Reshaping a nanobody against a Campylobacter DUF4878 protein

The surface this nanobody covers is part helix and part strand, with greasy side chains lying among lysines and glutamates. It belongs to a DUF4878 domain-containing protein from Campylobacter. All structures and outcomes here are model predictions, and experiments might show something different.

The target sequence is: MKFTRLLLIAILTFFITCGQESAEDVALNAIKALISGNDKKLSEYFALDEVTKSQGEQSAIKSKLKETSQELQEKIAKNGGLKDILVLNSTDEDDGIVVEINMLFNNQNSEKSQVKLEKIDGRWAVSF

The starting nanobody is: QVQLQESGGGLVQAGGSLRLSCAASAALSRIIYMGWYRQAPGKERAAAAAALGGFFWSAADSVKGRFTISRDNAKNTVYLQMNSLKPEDTAVYYCAAQLISSAGVEYWGQGTQVTVSS

In silico complex, binder last:
């Protein structure tokens, strides 16, 4: 039946789009989480529960992420605020993907960054 | 105890490029933070570029858009790609690392000289 085939295609498409963030989206959202200091999102996008062996290691990484967040916030403020974050390109590598990001500031300055991602438990995360 | 060894320094003309390497004696998965620092004659050592895992940024305004950090976990090596080099980039370049189990940066390489001529 044509309706049955269309329904199955629609369901599969819905699951794919609802259940997966692209590597590019994860890279953008990881940087946004760094800028905002969102601890829960940082733990998710850096896959801390999956990559650390102890609470001590996870605490050390969280402390460093907080330092990095503060440095980025200071840089953003020094440049008059963040205007936009754009994906410039992405490149497949042996066991992951590298996403090049441009942070555009309100004073027209910009900063290029790279985010290396790998799949961990079926989702993209910032690699270590 | 982690050892870091820089290589790839040398003499280059202004506008040229160099790629520095920092080989680590420990797996890079145990290194949460890596920084490239430089010390020009008569100046204090200052950060040039930094990486937190697979996320990197420039630490100095004078190098933004020109320097890029990358990693090769299989070789336990971190790289600094330096493009559009200027005479002001002349310095001894050091890599420094913080292990995932450490409270701060605690390992330093010996340094490699970069000289940019006009």
């Amino acid at each position: 039946m044509k309706f049955t085939r269309l329904l199955l295609i629609a369901i599969l498409t819905f699951f794919i789009t609802c259940g997966q963030e692209s590597a590019e989206d994860v890279a953008l959202n990881a940087i946004k989480a760094l800028i905002s200091g969102n601890d829960k999102k940082l733990s998710e996008y850096f896959a801390l529960d999956e990559v650390t062996k102890s609470q001590g290691e996870q605490s050390a990484i969280k402390s460093k992420l907080k330092e990095t967040s503060q440095e980025l916030q200071e840089k953003i403020a020094k440049n008059g605020g963040l205007k936009d974050i754009l994906v410039l390109n992405s490149t497949d590598e042996d066991d992951g993907i590298v996403v090049e990001i441009n942070m555009l500031f309100n004073n027209q300055n910009s900063e290029k960054s790279q985010v290396k991602l790998e799949k961990i438990d079926g989702r993209w995360a910032v690699s270590f | 105890q982690v050892q870091l060894q820089e290589s790839g320094g040398g003499l280059v003309q202004a506008g040229g490029s160099l790629r520095l390497s920092c080989a680590a004696s420990a797996a890079l998965s145990r290194i949460i933070y890596m920084g490239w620092y430089r010390q020009a004659p008569g100046k204090e050592r200052a950060a040039a570029a930094a990486a937190l895992g697979g996320f990197f940024w420039s630490a100095a305004d004078s190098v933004k858009g020109r320097f890029t950090i990358s990693r090769d976990n299989a070789k336990n090596t971190v790289y600094l790609q330096m493009n559009s080099l200027k005479p002001e980039d002349t310095a001894v370049y050091y890599c420094a690392a913080q292990l995932i189990s450490s409270a701060g940066v605690e390992y330093w390489g010996q340094g490699t000289q970069v000289t940019v001529s006009s």

Residues are numbered sequentially along each chain, without an antibody numbering scheme. Each mutant is made from the best design so far and compared with it, and its replacements are kept only if it comes out ahead.

What does Phe55→Arg/Ser58→Gly do in the binder's CDR2 loop? It is predicted to be harmful. Phe55 rests against the target's Ile31, Leu34 and Val115, while Ser58 hydrogen-bonds to its Lys75 and Glu111. The mutant cannot be placed reliably, so its contacts are unknown. A charge in a greasy patch and a looser backbone are both plausible causes.

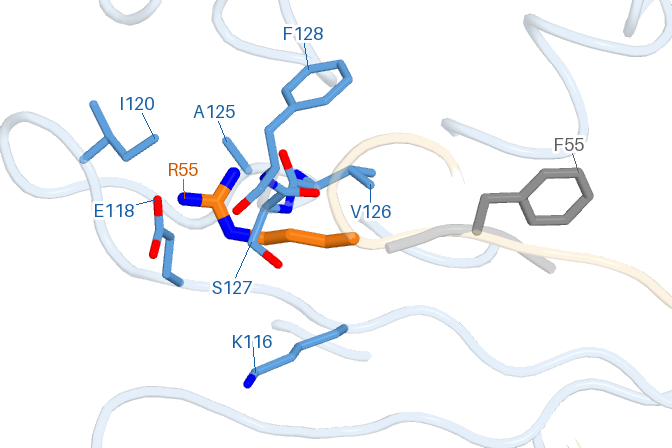
Phe55→Arg overlaid on the earlier design's pose near target Val126 and Phe128, with the old side chain gray, the new one orange and target residues blue. Only one of the repeated predictions is pictured each time, with dashes for its possible hydrogen bonds; some don't hold up in repeat predictions, and the text doesn't count them.

How about Ser58→Thr/Ile100→Glu, in CDR2 and CDR3? Predicted affinity decreases, and again the binding position is uncertain. Ile100 lies against the target's Glu57 and Ile61, so a glutamate here would face a like charge and offer less hydrophobic surface. The branched threonine could also contribute.

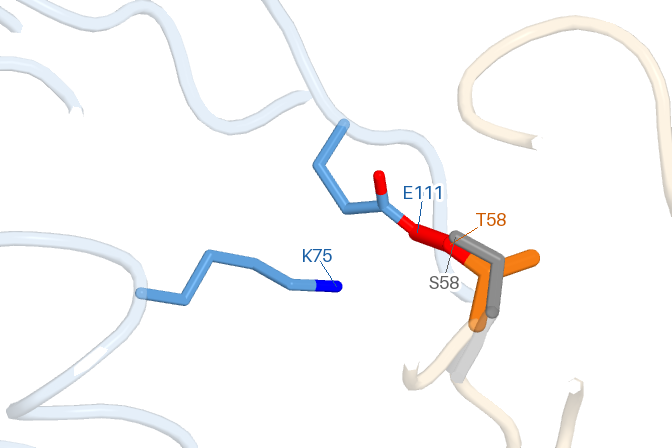
Ser58→Thr with target Lys75 and Glu111.

What happens with Ser58→Asp alone? The result is a large predicted gain, and this becomes the best design so far. Serine's hydrogen bonds give way to glancing contact with target Glu111 and Lys112, and binder Asp61 loses its salt bridge to Lys78. Elsewhere, binder Leu52, Phe55 and Ile100 gain contacts with Phe128, Ser113 and Lys53, respectively. The binder may settle differently, but aspartate's own contacts do not explain the gain.

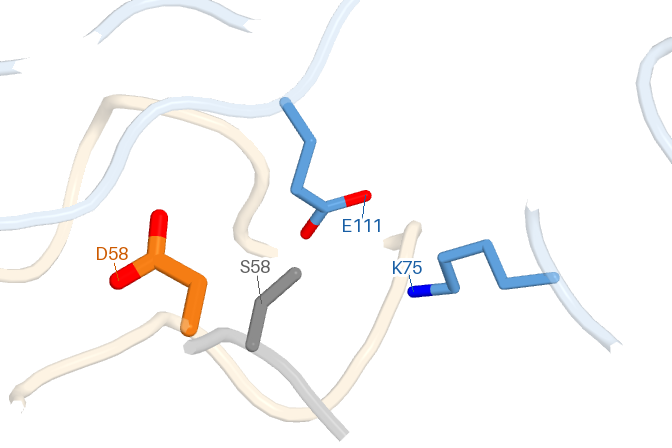
Ser58→Asp with target Lys75 and Glu111.

Does Gln98→Glu in CDR3 matter? It is predicted to be harmless but no help, and is not kept. Glutamine only grazes the target's Lys64, whereas glutamate forms a salt bridge with it. Meanwhile, binder Arg30 loses its bridge to Glu57, so one charge pair may simply offset the other.

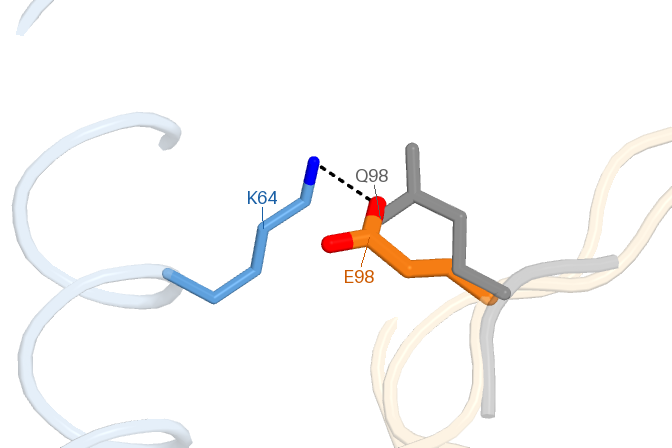
Gln98→Glu with target Lys64.

What of Ile32→Leu/Leu52→Val/Phe56→Ser, across CDR1 and CDR2? This mutant is predicted to bind better, and all three replacements carry forward. Leu32 keeps the target's Ile61 and Lys64 but loses Phe128. Val52 keeps Lys64 and Phe128 but loses Leu65 and Thr68. Ser56 gives up the ring's contacts with Gln114 and Lys116, yet preserves the backbone hydrogen bond to Gln114. The binder's Arg30 bridge also goes. These losses do not account for a gain, and no single replacement can take the credit.

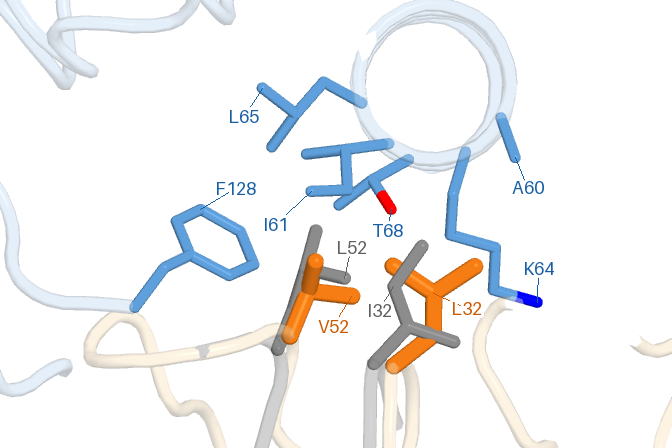
Leu52→Val and Ile32→Leu with target Ile61, Lys64, Leu65 and Phe128.

How does Ser29→Tyr/Ser56→Tyr fare? It brings a predicted loss. Position 29, in CDR1, has no lasting target contact with either side chain. Tyr56 makes the same backbone bond to the target's Gln114 as serine, and binder Val52 gains contact with Leu65. Neither ring finds a partner, though the contacts leave the loss unexplained.

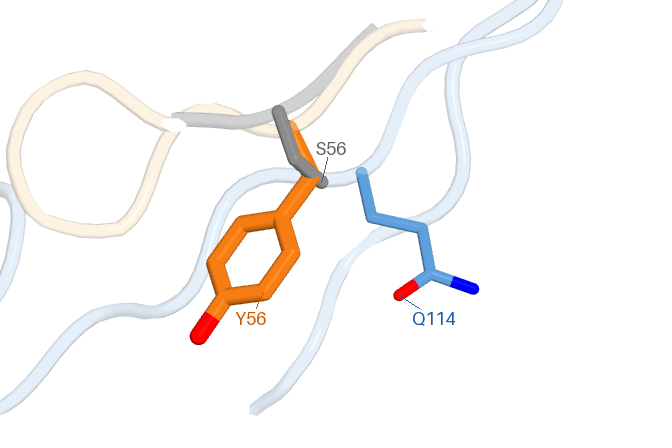
Ser56→Tyr with target Gln114.

What does Asp58→Met do? It is predicted to be harmful. In the best design so far, Asp58 has backbone-mediated hydrogen bonds with the target's Lys75 and Glu111, while methionine merely brushes these residues and Lys112. A long, nonpolar side chain seems a poor match for this charged spot.

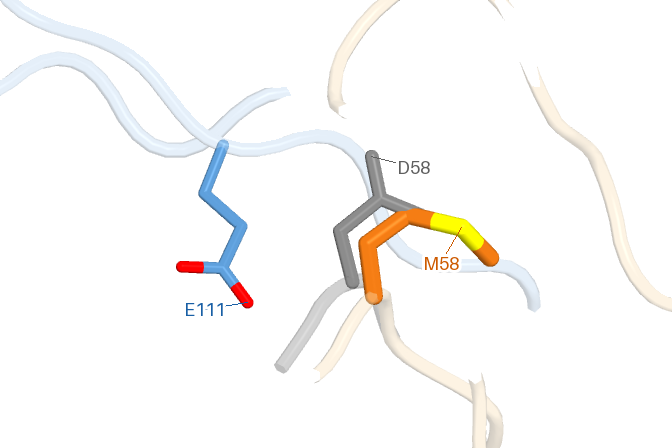
Asp58→Met with target Glu111.

And Asp58→Ser/Ile100→Leu? Predicted affinity is essentially unchanged, so neither is kept. Serine preserves the hydrogen bonds to target Lys75 and Glu111. Leu100 reaches Ile61 as well as Glu57, the isoleucine's only partner at this stage, and binder Leu32 picks up Ala60. Extra packing may offset the loss of aspartate, or aspartate may matter less in this background.

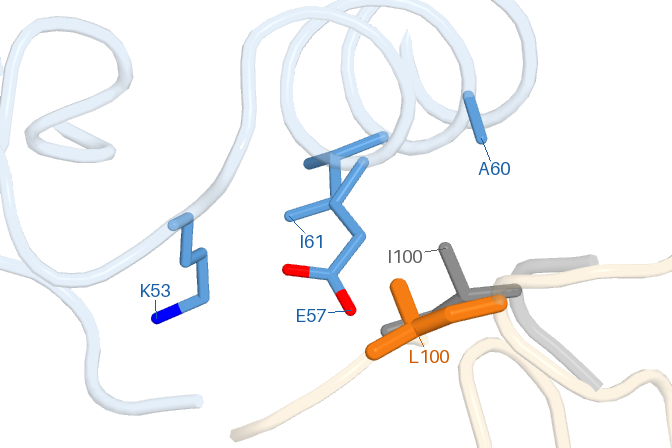
Ile100→Leu with target Glu57 and Ile61.

What follows from Ala59→Trp in CDR2? Predicted affinity decreases sharply. Alanine has only a passing contact with the target's Lys75. Tryptophan leans on Glu71, and binder Asp58 ends up close to the like charge of Glu111. The big ring may push the loop into an arrangement that costs more than its new contact is worth.

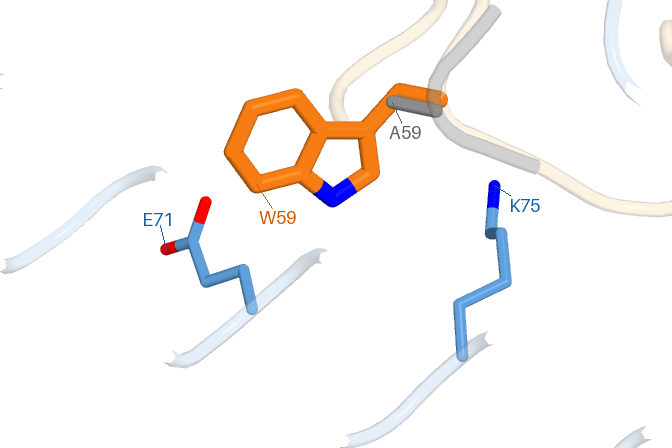
Ala59→Trp with target Glu71 and Lys75.

How does the binder respond to Gly54→Thr/Asp58→Asn in CDR2? With a large predicted loss, and no dependable model of the complex. Gly54 makes backbone-to-backbone hydrogen bonds with the target's Lys116 and Ser127, and such a close approach may leave no room for threonine. Asparagine also removes the charge near Lys75, so the blame cannot be assigned.

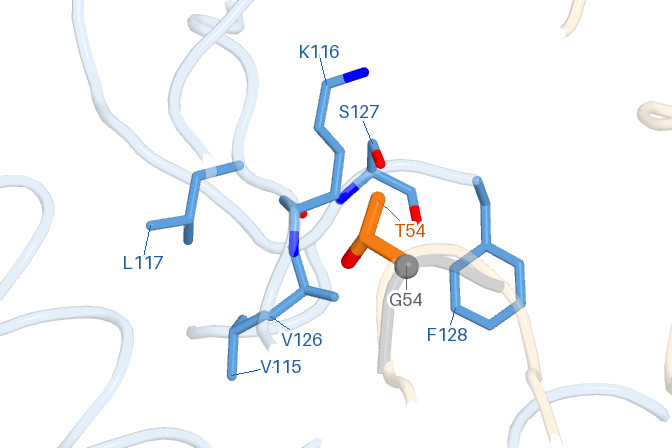
Gly54→Thr overlaid on the earlier design's pose near target Lys116 and Ser127.

What about Asp58→Phe? The mutant is predicted to bind much worse. Phenylalanine retains the backbone-mediated bond to the target's Lys75 and lies against Lys112, but the bond to Glu111 disappears. As with methionine, hydrophobic bulk appears ill suited to these charged neighbors.

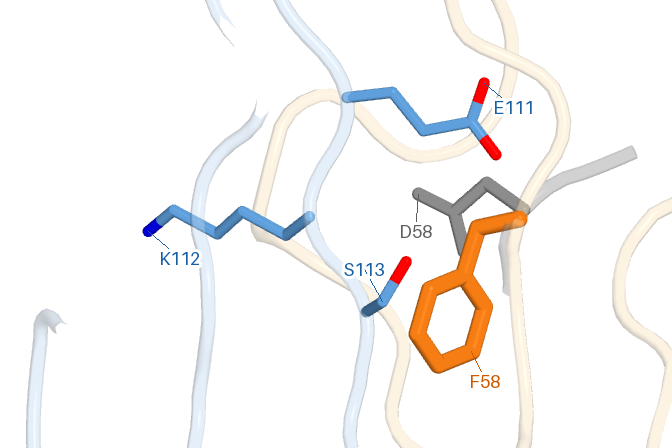
Asp58→Phe with target Glu111, Lys112 and Ser113.

What do Gln98→Glu/Ile100→Leu do together in CDR3? The pair is predicted to be helpful and joins the best design so far. At position 98, a hydrogen bond to the target's Lys64 becomes a salt bridge. Leu100 adds Ile61 to its Glu57 contact, and binder Leu32 reaches Ala60. Charge pairing and closer packing plausibly cooperate along this helix. Both replacements appeared earlier in mutants with no predicted gain, so context seems to matter.

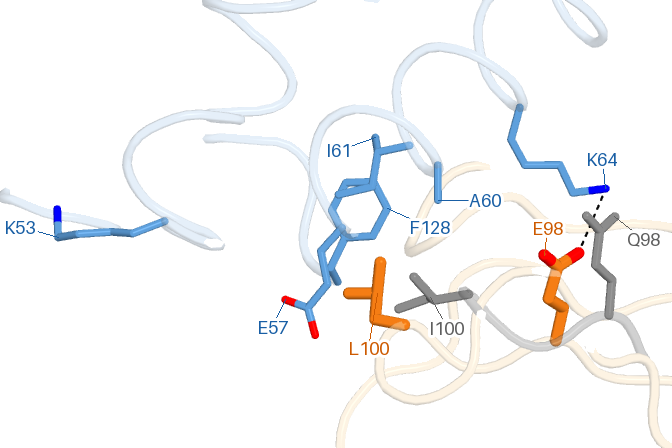
Ile100→Leu and Gln98→Glu with target Glu57, Ile61 and Lys64.

What comes of Leu32→Ile/Glu98→Gln, which restores two starting residues? A predicted loss. Ile32 holds the target's Ile61 and Lys64 but misses Ala60, and the salt bridge from position 98 to Lys64 reverts to a hydrogen bond. A new contact between the binder's framework Thr68 and target Gln114 evidently does not compensate. Either reversal could be responsible.

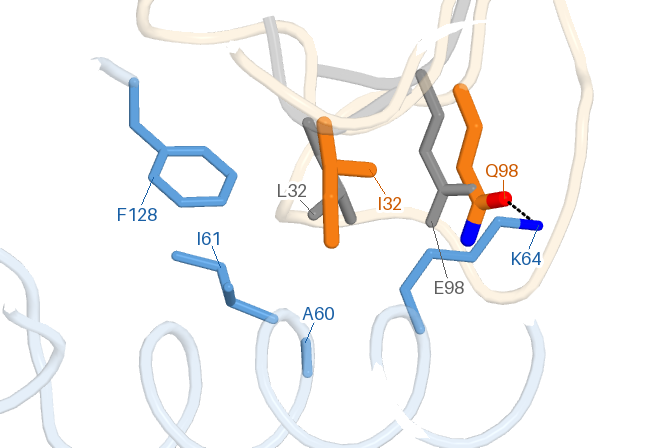
Leu32→Ile and Glu98→Gln with target Ala60, Ile61 and Lys64.

How does Leu32→Phe/Tyr33→Arg/Asp58→Ser turn out? It is predicted to be very harmful. Phe32 trades the target's Ala60 and Ile61 for Leu65 and Phe128. Arg33 leaves Lys64, where the tyrosine rested, to hydrogen-bond with Thr68 and form a salt bridge with Glu71. Ser58 loses the bond to Lys75. Binder Ser102 gains a hydrogen bond to Lys64, but Val52, Phe55 and Leu100 each lose a contact. The new polar links may come at the expense of the overall fit.

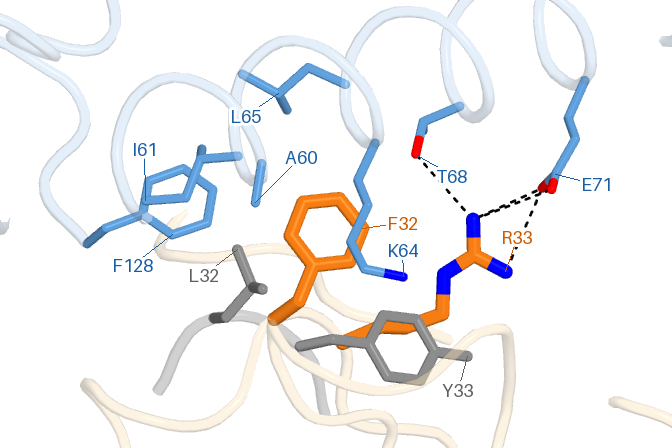
Leu32→Phe and Tyr33→Arg with target Lys64, Thr68, Glu71 and Phe128.

What is the effect of Phe55→Tyr/Leu100→Arg? Predicted affinity increases, and both are kept. Tyr55 retains the target's Ile31, Leu34, Thr68 and Ser113 and adds Phe46. Arg100 still lies along Glu57 and Ile61, as its long aliphatic stem allows, and now forms a salt bridge with Glu57. The binder's framework Asn73 also gains a hydrogen bond to Asp95, and its Ala103 meets Ala60. Both replacements extend existing contacts, though their shares of the gain are unknown.

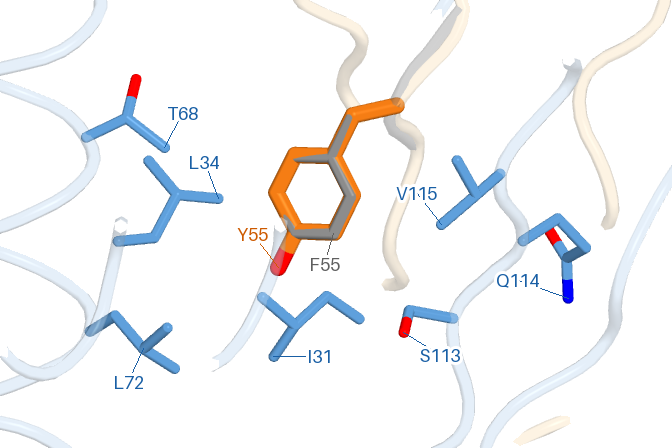
Phe55→Tyr with target Ile31, Leu34, Thr68 and Ser113.

What does Gly54→Pro/Glu98→Met do? It causes a large predicted loss, and the mutant's placement is unreliable. Proline restricts the backbone and lacks an amide hydrogen, which could disrupt glycine's bonds to the target's Lys116 and Ser127. Methionine cannot replace the salt bridge to Lys64. Either could do the damage.

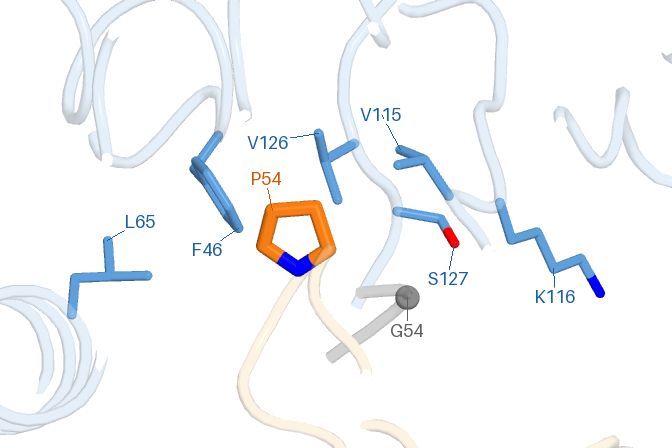
Gly54→Pro overlaid on the earlier design's pose near target Lys116 and Ser127.

The best design overall carries Ile32→Leu/Leu52→Val/Phe55→Tyr/Phe56→Ser/Ser58→Asp/Gln98→Glu/Ile100→Arg. It is predicted to bind far better than the start, with a confidently modelled interface.

Its sequence is: QVQLQESGGGLVQAGGSLRLSCAASAALSRILYMGWYRQAPGKERAAAAAAVGGYSWDAADSVKGRFTISRDNAKNTVYLQMNSLKPEDTAVYYCAAELRSSAGVEYWGQGTQVTVSS

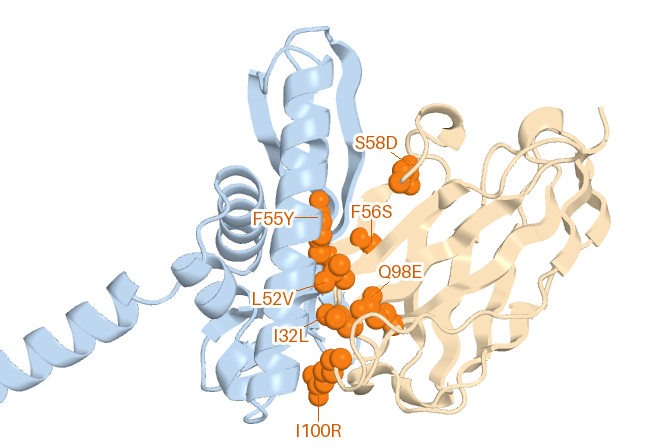
The final complex, with the target pale blue, the binder pale orange and side chains that differ from the start as orange spheres.

For this target, the predictions favor a CDR2 that pairs its backbone with the target's Gln114, Lys116 and Ser127. That means glycine at binder position 54, with serine sufficient at 56. An aromatic ring at 55, tyrosine in the best design, suits the patch of target Ile31, Leu34 and Phe46, while binder Trp57 covers target Thr68.

Along the helix bearing target Glu57, Ile61 and Lys64, the predictions favor hydrophobic packing with complementary charges. Binder Leu32, Tyr33 and Val52 surround Lys64, Glu98 pairs with its charge, and Arg30 and Arg100 pair with Glu57. Binder position 58 does well with aspartate, despite having no firm contact in the final model, and 59 with alanine.

The clearest things to avoid are bulky hydrophobic side chains at 58 and tryptophan at 59. Replacing Gly54, putting arginine at 55 or putting an acid at 100 also looks unfavorable in the predictions, although each was tried only alongside another replacement.